Side-chain requirements of a minibinder against an Aliidiomarina soli DUF4377 protein

A surface made largely of small and polar residues offers a binder little to grip. Such was the site on the DUF4377 domain-containing protein from Aliidiomarina soli, where a methionine and a few other nonpolar side chains lay among glycines, hydroxyl groups, an amide and a carboxylate. A helical minibinder of 70 residues had to cover the nonpolar parts without stranding the polar ones. All structures and outcomes described here were predicted by computation, and none was measured.

Target sequence: MSRHIKRMCFSLVFILAGCNSSENDEIDNAQVYQVEVAAKPTYAEPGTMHVNTLYVIATGLDGPDVRAGAITGFNHRFGSSYRLEIRRYPSTSSNEADYVHELVQVLEENEDPAGTVYEYPQVTLVDEPVYVNSQGSYMMGPYPFLCGEGVDCDTLVEMNQSGGVVRIELTLTGGDIPVTLTDWD

Starting binder sequence: MVEEYLEKAERMHEEVLRSGDIGLFKDVYEEVLEALREAGFDEEDAEELMEFHRRMFRIVFREIMERRRQ

Modelled complex:
Amino acid sequence: MSRHIKRMCFSLVFILAGCNSSENDEIDNAQVYQVEVAAKPTYAEPGTMHVNTLYVIATGLDGPDVRAGAITGFNHRFGSSYRLEIRRYPSTSSNEADYVHELVQVLEENEDPAGTVYEYPQVTLVDEPVYVNSQGSYMMGPYPFLCGEGVDCDTLVEMNQSGGVVRIELTLTGGDIPVTLTDWD
Amino acid sequence: MVEEYLEKAERMHEEVLRSGDIGLFKDVYEEVLEALREAGFDEEDAEELMEFHRRMFRIVFREIMERRRQ
Repeated sequence: MSRHIKRMCFSLVFILAGCNSSENDEIDNAQVYQVEVAAKPTYAEPGTMHVNTLYVIATGLDGPDVRAGAITGFNHRFGSSYRLEIRRYPSTSSNEADYVHELVQVLEENEDPAGTVYEYPQVTLVDEPVYVNSQGSYMMGPYPFLCGEGVDCDTLVEMNQSGGVVRIELTLTGGDIPVTLTDWD
Repeated sequence: MVEEYLEKAERMHEEVLRSGDIGLFKDVYEEVLEALREAGFDEEDAEELMEFHRRMFRIVFREIMERRRQ
């Protein structure tokens, strides 16, 4: 039959699968390792390298740390902690970061207890740390939140670029949008 | 030298408090930024002016919101 496909498929498959014999993948510094991701995002001060107000570091157990948002295929859910297996390898693009990080699998995922309170005591209002997206959802960095009953979240958004400092309290209430802003001042 | 700017920022915050118009905080902050650009403050004085703005913001904002709640 076709002279190459069947007999060479074995060879081509292992070469093309990007696992190119798993032994050869280490030649290009490909590394598969575990990371841990905390449930509570960290607040980023304006003027840091993190323009998204909130972020979380995936902490390497036997490999380097990486921002969870830079792991292709992984979407951190506010209030959930994770243990992930990820793959790290050099970027081939001259216009990109030195390394690519991809989710291999989620090994553990644990939601914090309902009612857990996450406080951010000094959020600076020099840019837009809290905003309403084009679909009308409240956001803090990349994370959506619900506005709590009786809470004036619209005034909080109005105070963007005032140079002020506020305390923000997010509570784990569950559902598709897992946290609710329950207090700020 | 920074003291003159602190006094100006204080007066502007007092105006925000008197008017109850929280939108004026943006005007106060713009004035603070202009002062930082104009005056050539060293790092310590620049930080002092910024911290003063943040302190006054908290005091004045809380007072305005308390008035609105009665």

At the outset, binder helix 2 placed I22 and F25 against target M159, and Y29 against target V126 and Q161 to G163. Helix 3 added H53, R54, F57, R58 and F61. Each variant carried one mutation and was compared with the template, the best design up to that point.

Changing F to N at position 57, in helix 3, left the modelled interface about the same, and the template was retained. The phenylalanine had rested on target M159 and G164, whereas the small, polar asparagine reached only G164. New contacts from binder I22 and F25 may have offset that loss.

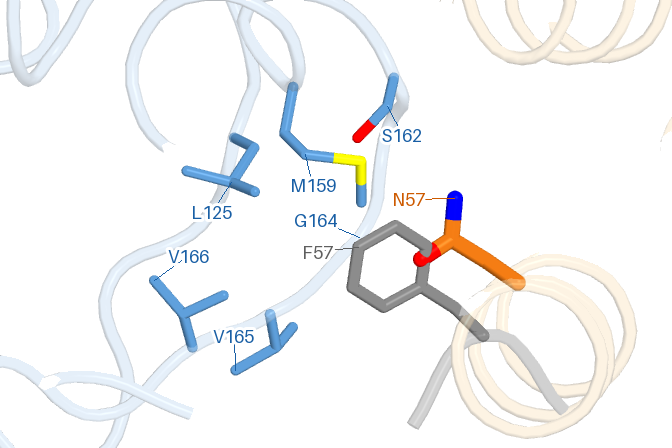
F to N at position 57 near target M159, S162 and G164, with the old side chain gray, the new one orange and target residues blue. Here and below, any dashes link polar atoms that lie close in one sampled model; the description keeps to bonds found in a majority of the models.

With I to D at position 22, in helix 2, the interface deteriorated sharply. The isoleucine had lain against target M159, and the variant could not be placed with confidence. A carboxylate was probably ill suited to covering a methionine, especially near target E158.

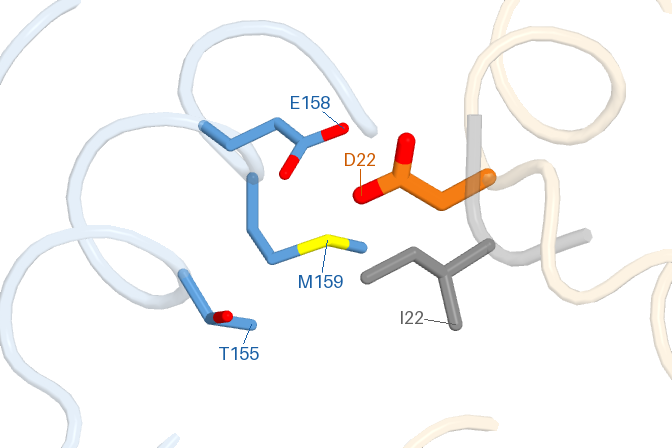
I to D at position 22, overlaid on the template's pose, with target T155, E158 and M159.

The mutation R to E at position 37, also in helix 2, improved the modelled interface, and this variant became the template. Neither residue touched the target consistently, so the contacts did not explain the gain.

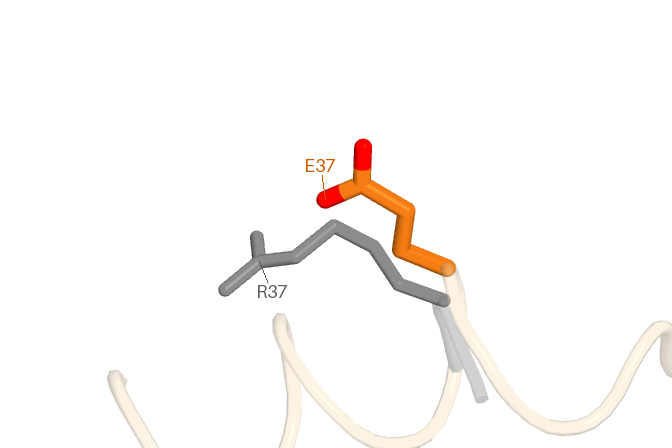
R to E at position 37, with no target residue near enough to draw.

Replacing F with L at position 57 brought an improvement and was carried forward. The leucine kept the contacts with target M159 and G164 and added S162, although binder H53 left target G163. Binder I22 gained target E158, F25 gained S162, and D21 came close to the like-charged E158. Those three changes had also accompanied asparagine, so the advantage more plausibly came from leucine itself, which was more compact than the ring yet still covered the methionine.

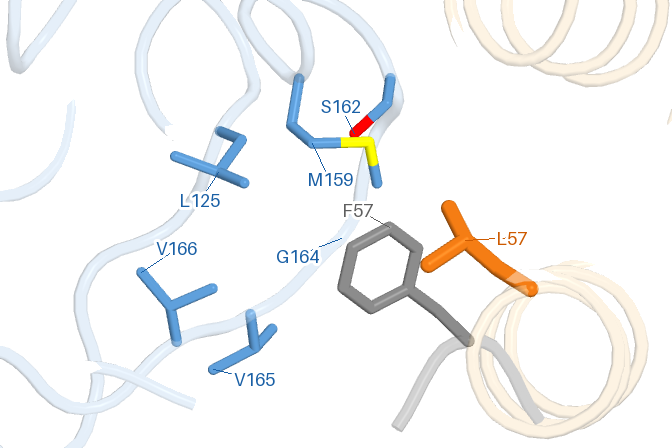
F to L at position 57, with target M159, S162 and G164.

Exchanging E for Q at position 14, in helix 1, made no appreciable difference and was not adopted. The mutation removed a charge, but neither side chain made lasting contact with the target.

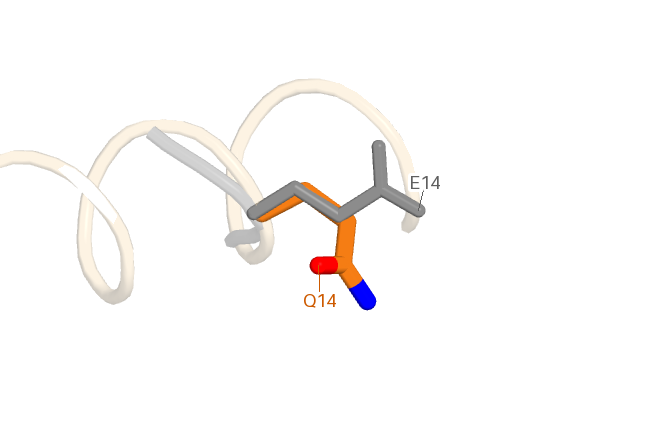
E to Q at position 14, with no target residue in range.

After F was changed to L at position 41, in a loop, the modelled interface held level, and the template stayed. Both nonpolar side chains lacked a stable contact with the target.

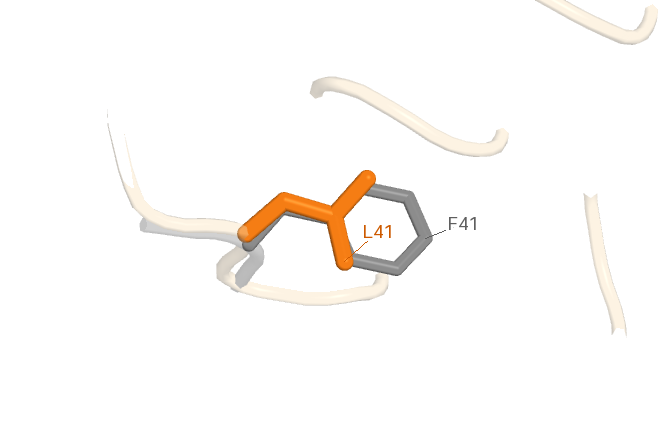
F to L at position 41, with no target residue close by.

Substituting R with Q at position 58, in helix 3, caused a large deterioration. No reliable pose emerged. The arginine had hydrogen-bonded to the backbone of target P121 and V165 in the starting design, but had no persistent contact in the current template. Its charge or reach may still have mattered, though the template's contacts could not account for the loss.

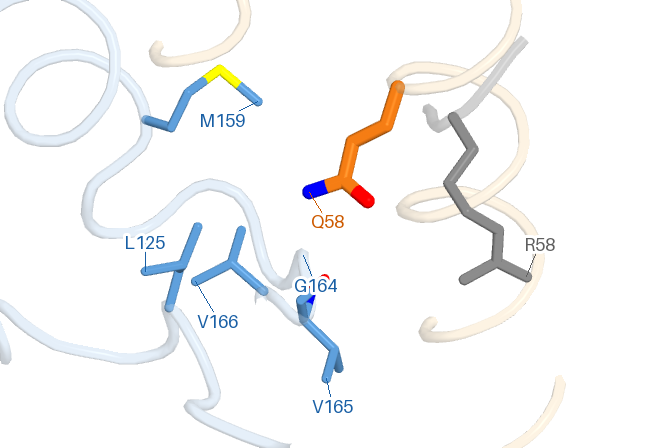
R to Q at position 58, overlaid on the template's pose, with target L125, G164 and V165.

The modelled interface deteriorated severely with I to K at position 22. The isoleucine had been touching target E158 and M159, and with lysine the binder's placement became uncertain. Lysine might have paired with the glutamate, yet both charges had now fared badly here, suggesting that nonpolar cover for M159 mattered more.

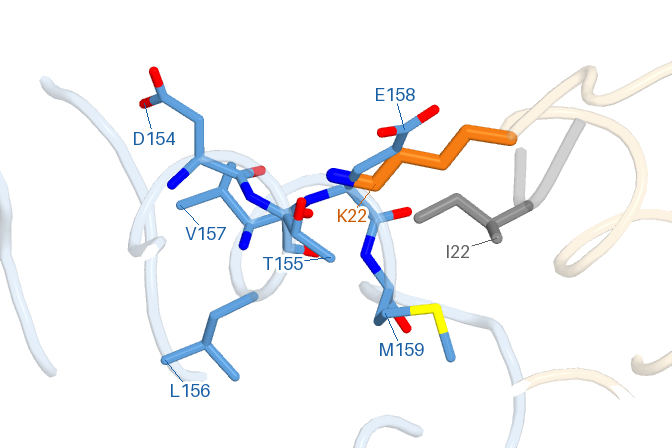
I to K at position 22, overlaid on the template's pose, with target T155, E158 and M159.

Mutation of K to H at position 26, in helix 2, produced a steep deterioration. The lysine had leaned on target Q161 and hydrogen-bonded to it, while the histidine found no regular partner. The binder shifted, and its L57 lost target G164. The shorter, stiffer imidazole presumably could not reproduce the reach of the lysine's amine.

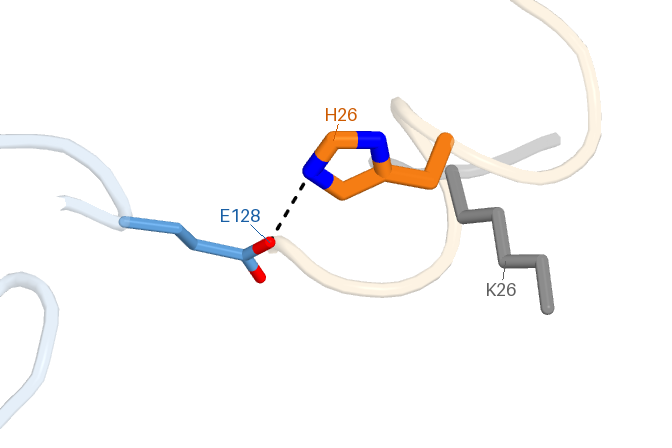
K to H at position 26, with the old binder superposed on the new pose and target E128 shown.

When F became Y at position 25, in helix 2, the interface deteriorated greatly. The phenylalanine had contacted target M159 and S162, but tyrosine kept only S162. Binder I22 also lost M159 and K26 lost its hydrogen bond to Q161, although H53 regained G163. The added hydroxyl seemed hard to accommodate while keeping the methionine covered.

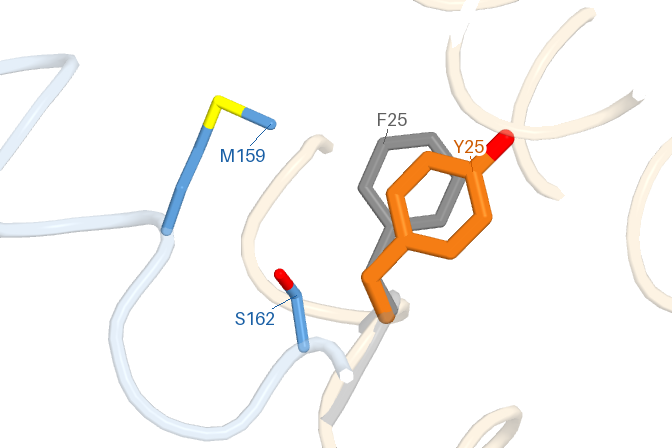
F to Y at position 25, with target M159 and S162.

A change of F to I at position 25 led to a major deterioration. The isoleucine retained target M159 but traded S162 for T155, and in the shifted pose binder I22 lost both E158 and M159. Nonpolar character alone was apparently insufficient, and the flat ring may have kept helix 2 in register.

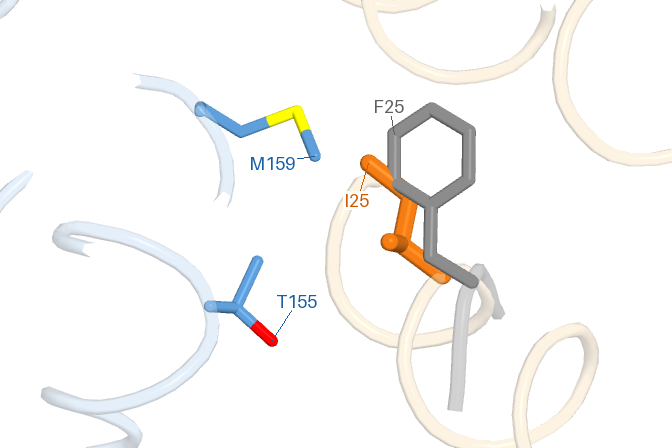
F to I at position 25, with the old binder superposed on the new pose, beside target T155 and M159.

With Y to S at position 29, in helix 2, the modelled interface deteriorated heavily. The tyrosine had spanned target V126, S162 and G163, and the variant had no dependable pose. Serine preserved a hydroxyl but was probably too small to cover this stretch.

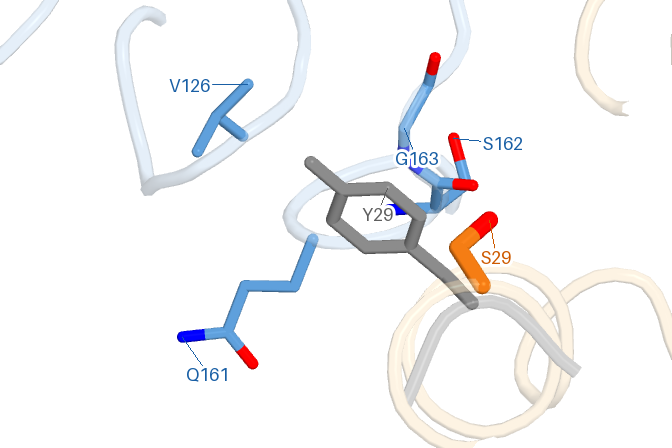
Y to S at position 29, overlaid on the template's pose, with target V126, S162 and G163.

Turning F to H at position 25 brought a drastic deterioration. The template's contacts with target M159 and S162 gave way to an unsettled binding mode. Histidine was flat but smaller and polar, so together with tyrosine and isoleucine it implied a need for a ring without polar groups.

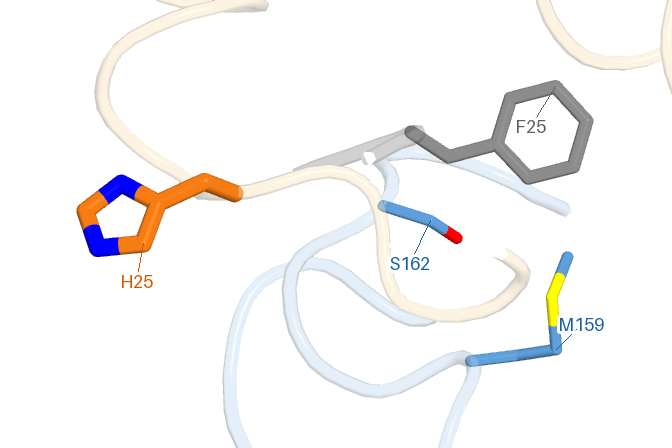
F to H at position 25, overlaid on the template's pose, with target M159 and S162.

The mutation G to S at position 23, in helix 2, left the interface essentially unchanged and was not kept. Both residues only grazed target E158, and binder L57 lost target G164 at no evident cost. This edge of the site appeared to have room for a small side chain.

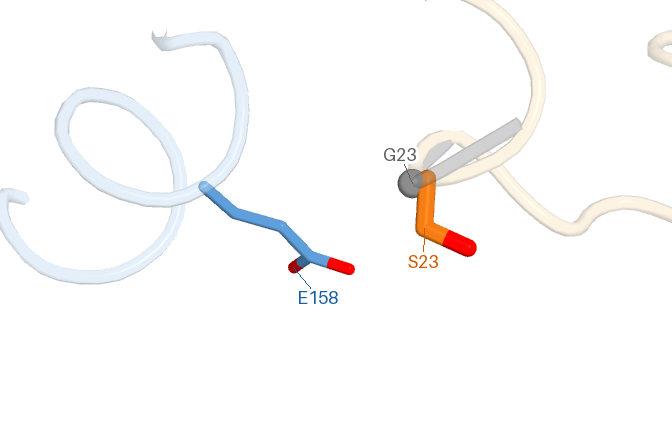
G to S at position 23, beside target E158.

On changing R to F at position 54, in helix 3, the modelled interface deteriorated by a wide margin. The arginine had hydrogen-bonded to the backbone of target G163 and rested against V165, whereas the variant yielded no trustworthy pose. A phenyl ring could offer nonpolar contact but no hydrogen-bond donor, which the target's backbone here probably required.

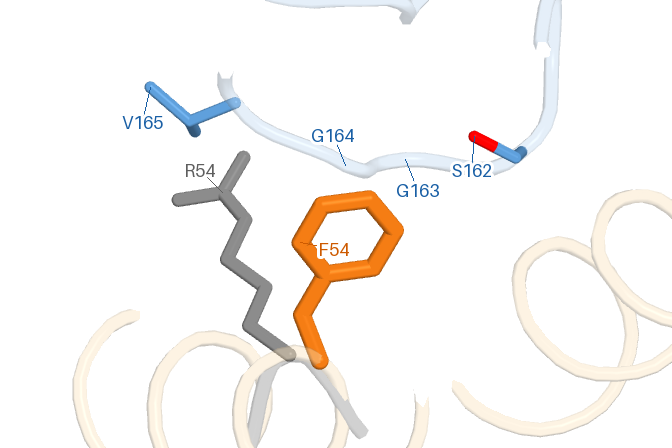
R to F at position 54, overlaid on the template's pose, with target G163, G164 and V165.

The best design overall combined R to E at position 37 with F to L at position 57. Its modelled interface was greatly improved over the start and was predicted with confidence.

Final binder sequence: MVEEYLEKAERMHEEVLRSGDIGLFKDVYEEVLEALEEAGFDEEDAEELMEFHRRMLRIVFREIMERRRQ

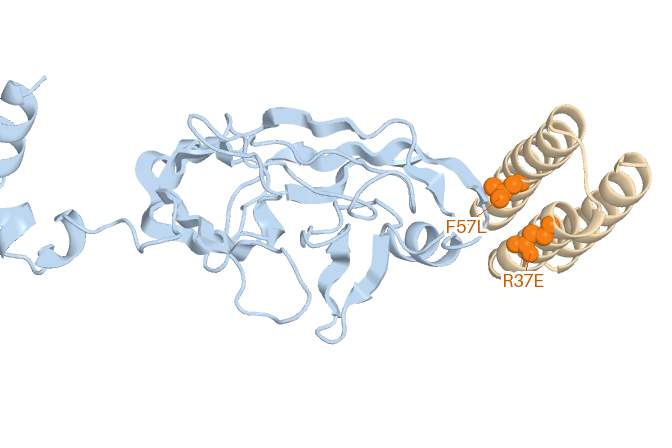
The final complex, with the target pale blue, the binder pale orange and the mutated side chains as orange spheres.

The predictions favored a nonpolar cluster around target M159, with isoleucine at binder position 22, phenylalanine at 25 and leucine at 57. Binder F61, which also met target T155 and W184, completed the cluster but was never varied. Around it, they favored a broad ring at 29 and long hydrogen-bond donors at 26 and 54, directed at target Q161 and the G163 backbone. Binder H53, also unvaried, bonded to the S162 backbone. Glutamate at 37 and arginine at 58 were preferred for reasons the contacts left unclear. The changes to avoid were a charge at 22, a polar or branched replacement at 25, a small residue at 29, and the loss of lysine at 26 or arginine at 54 or 58.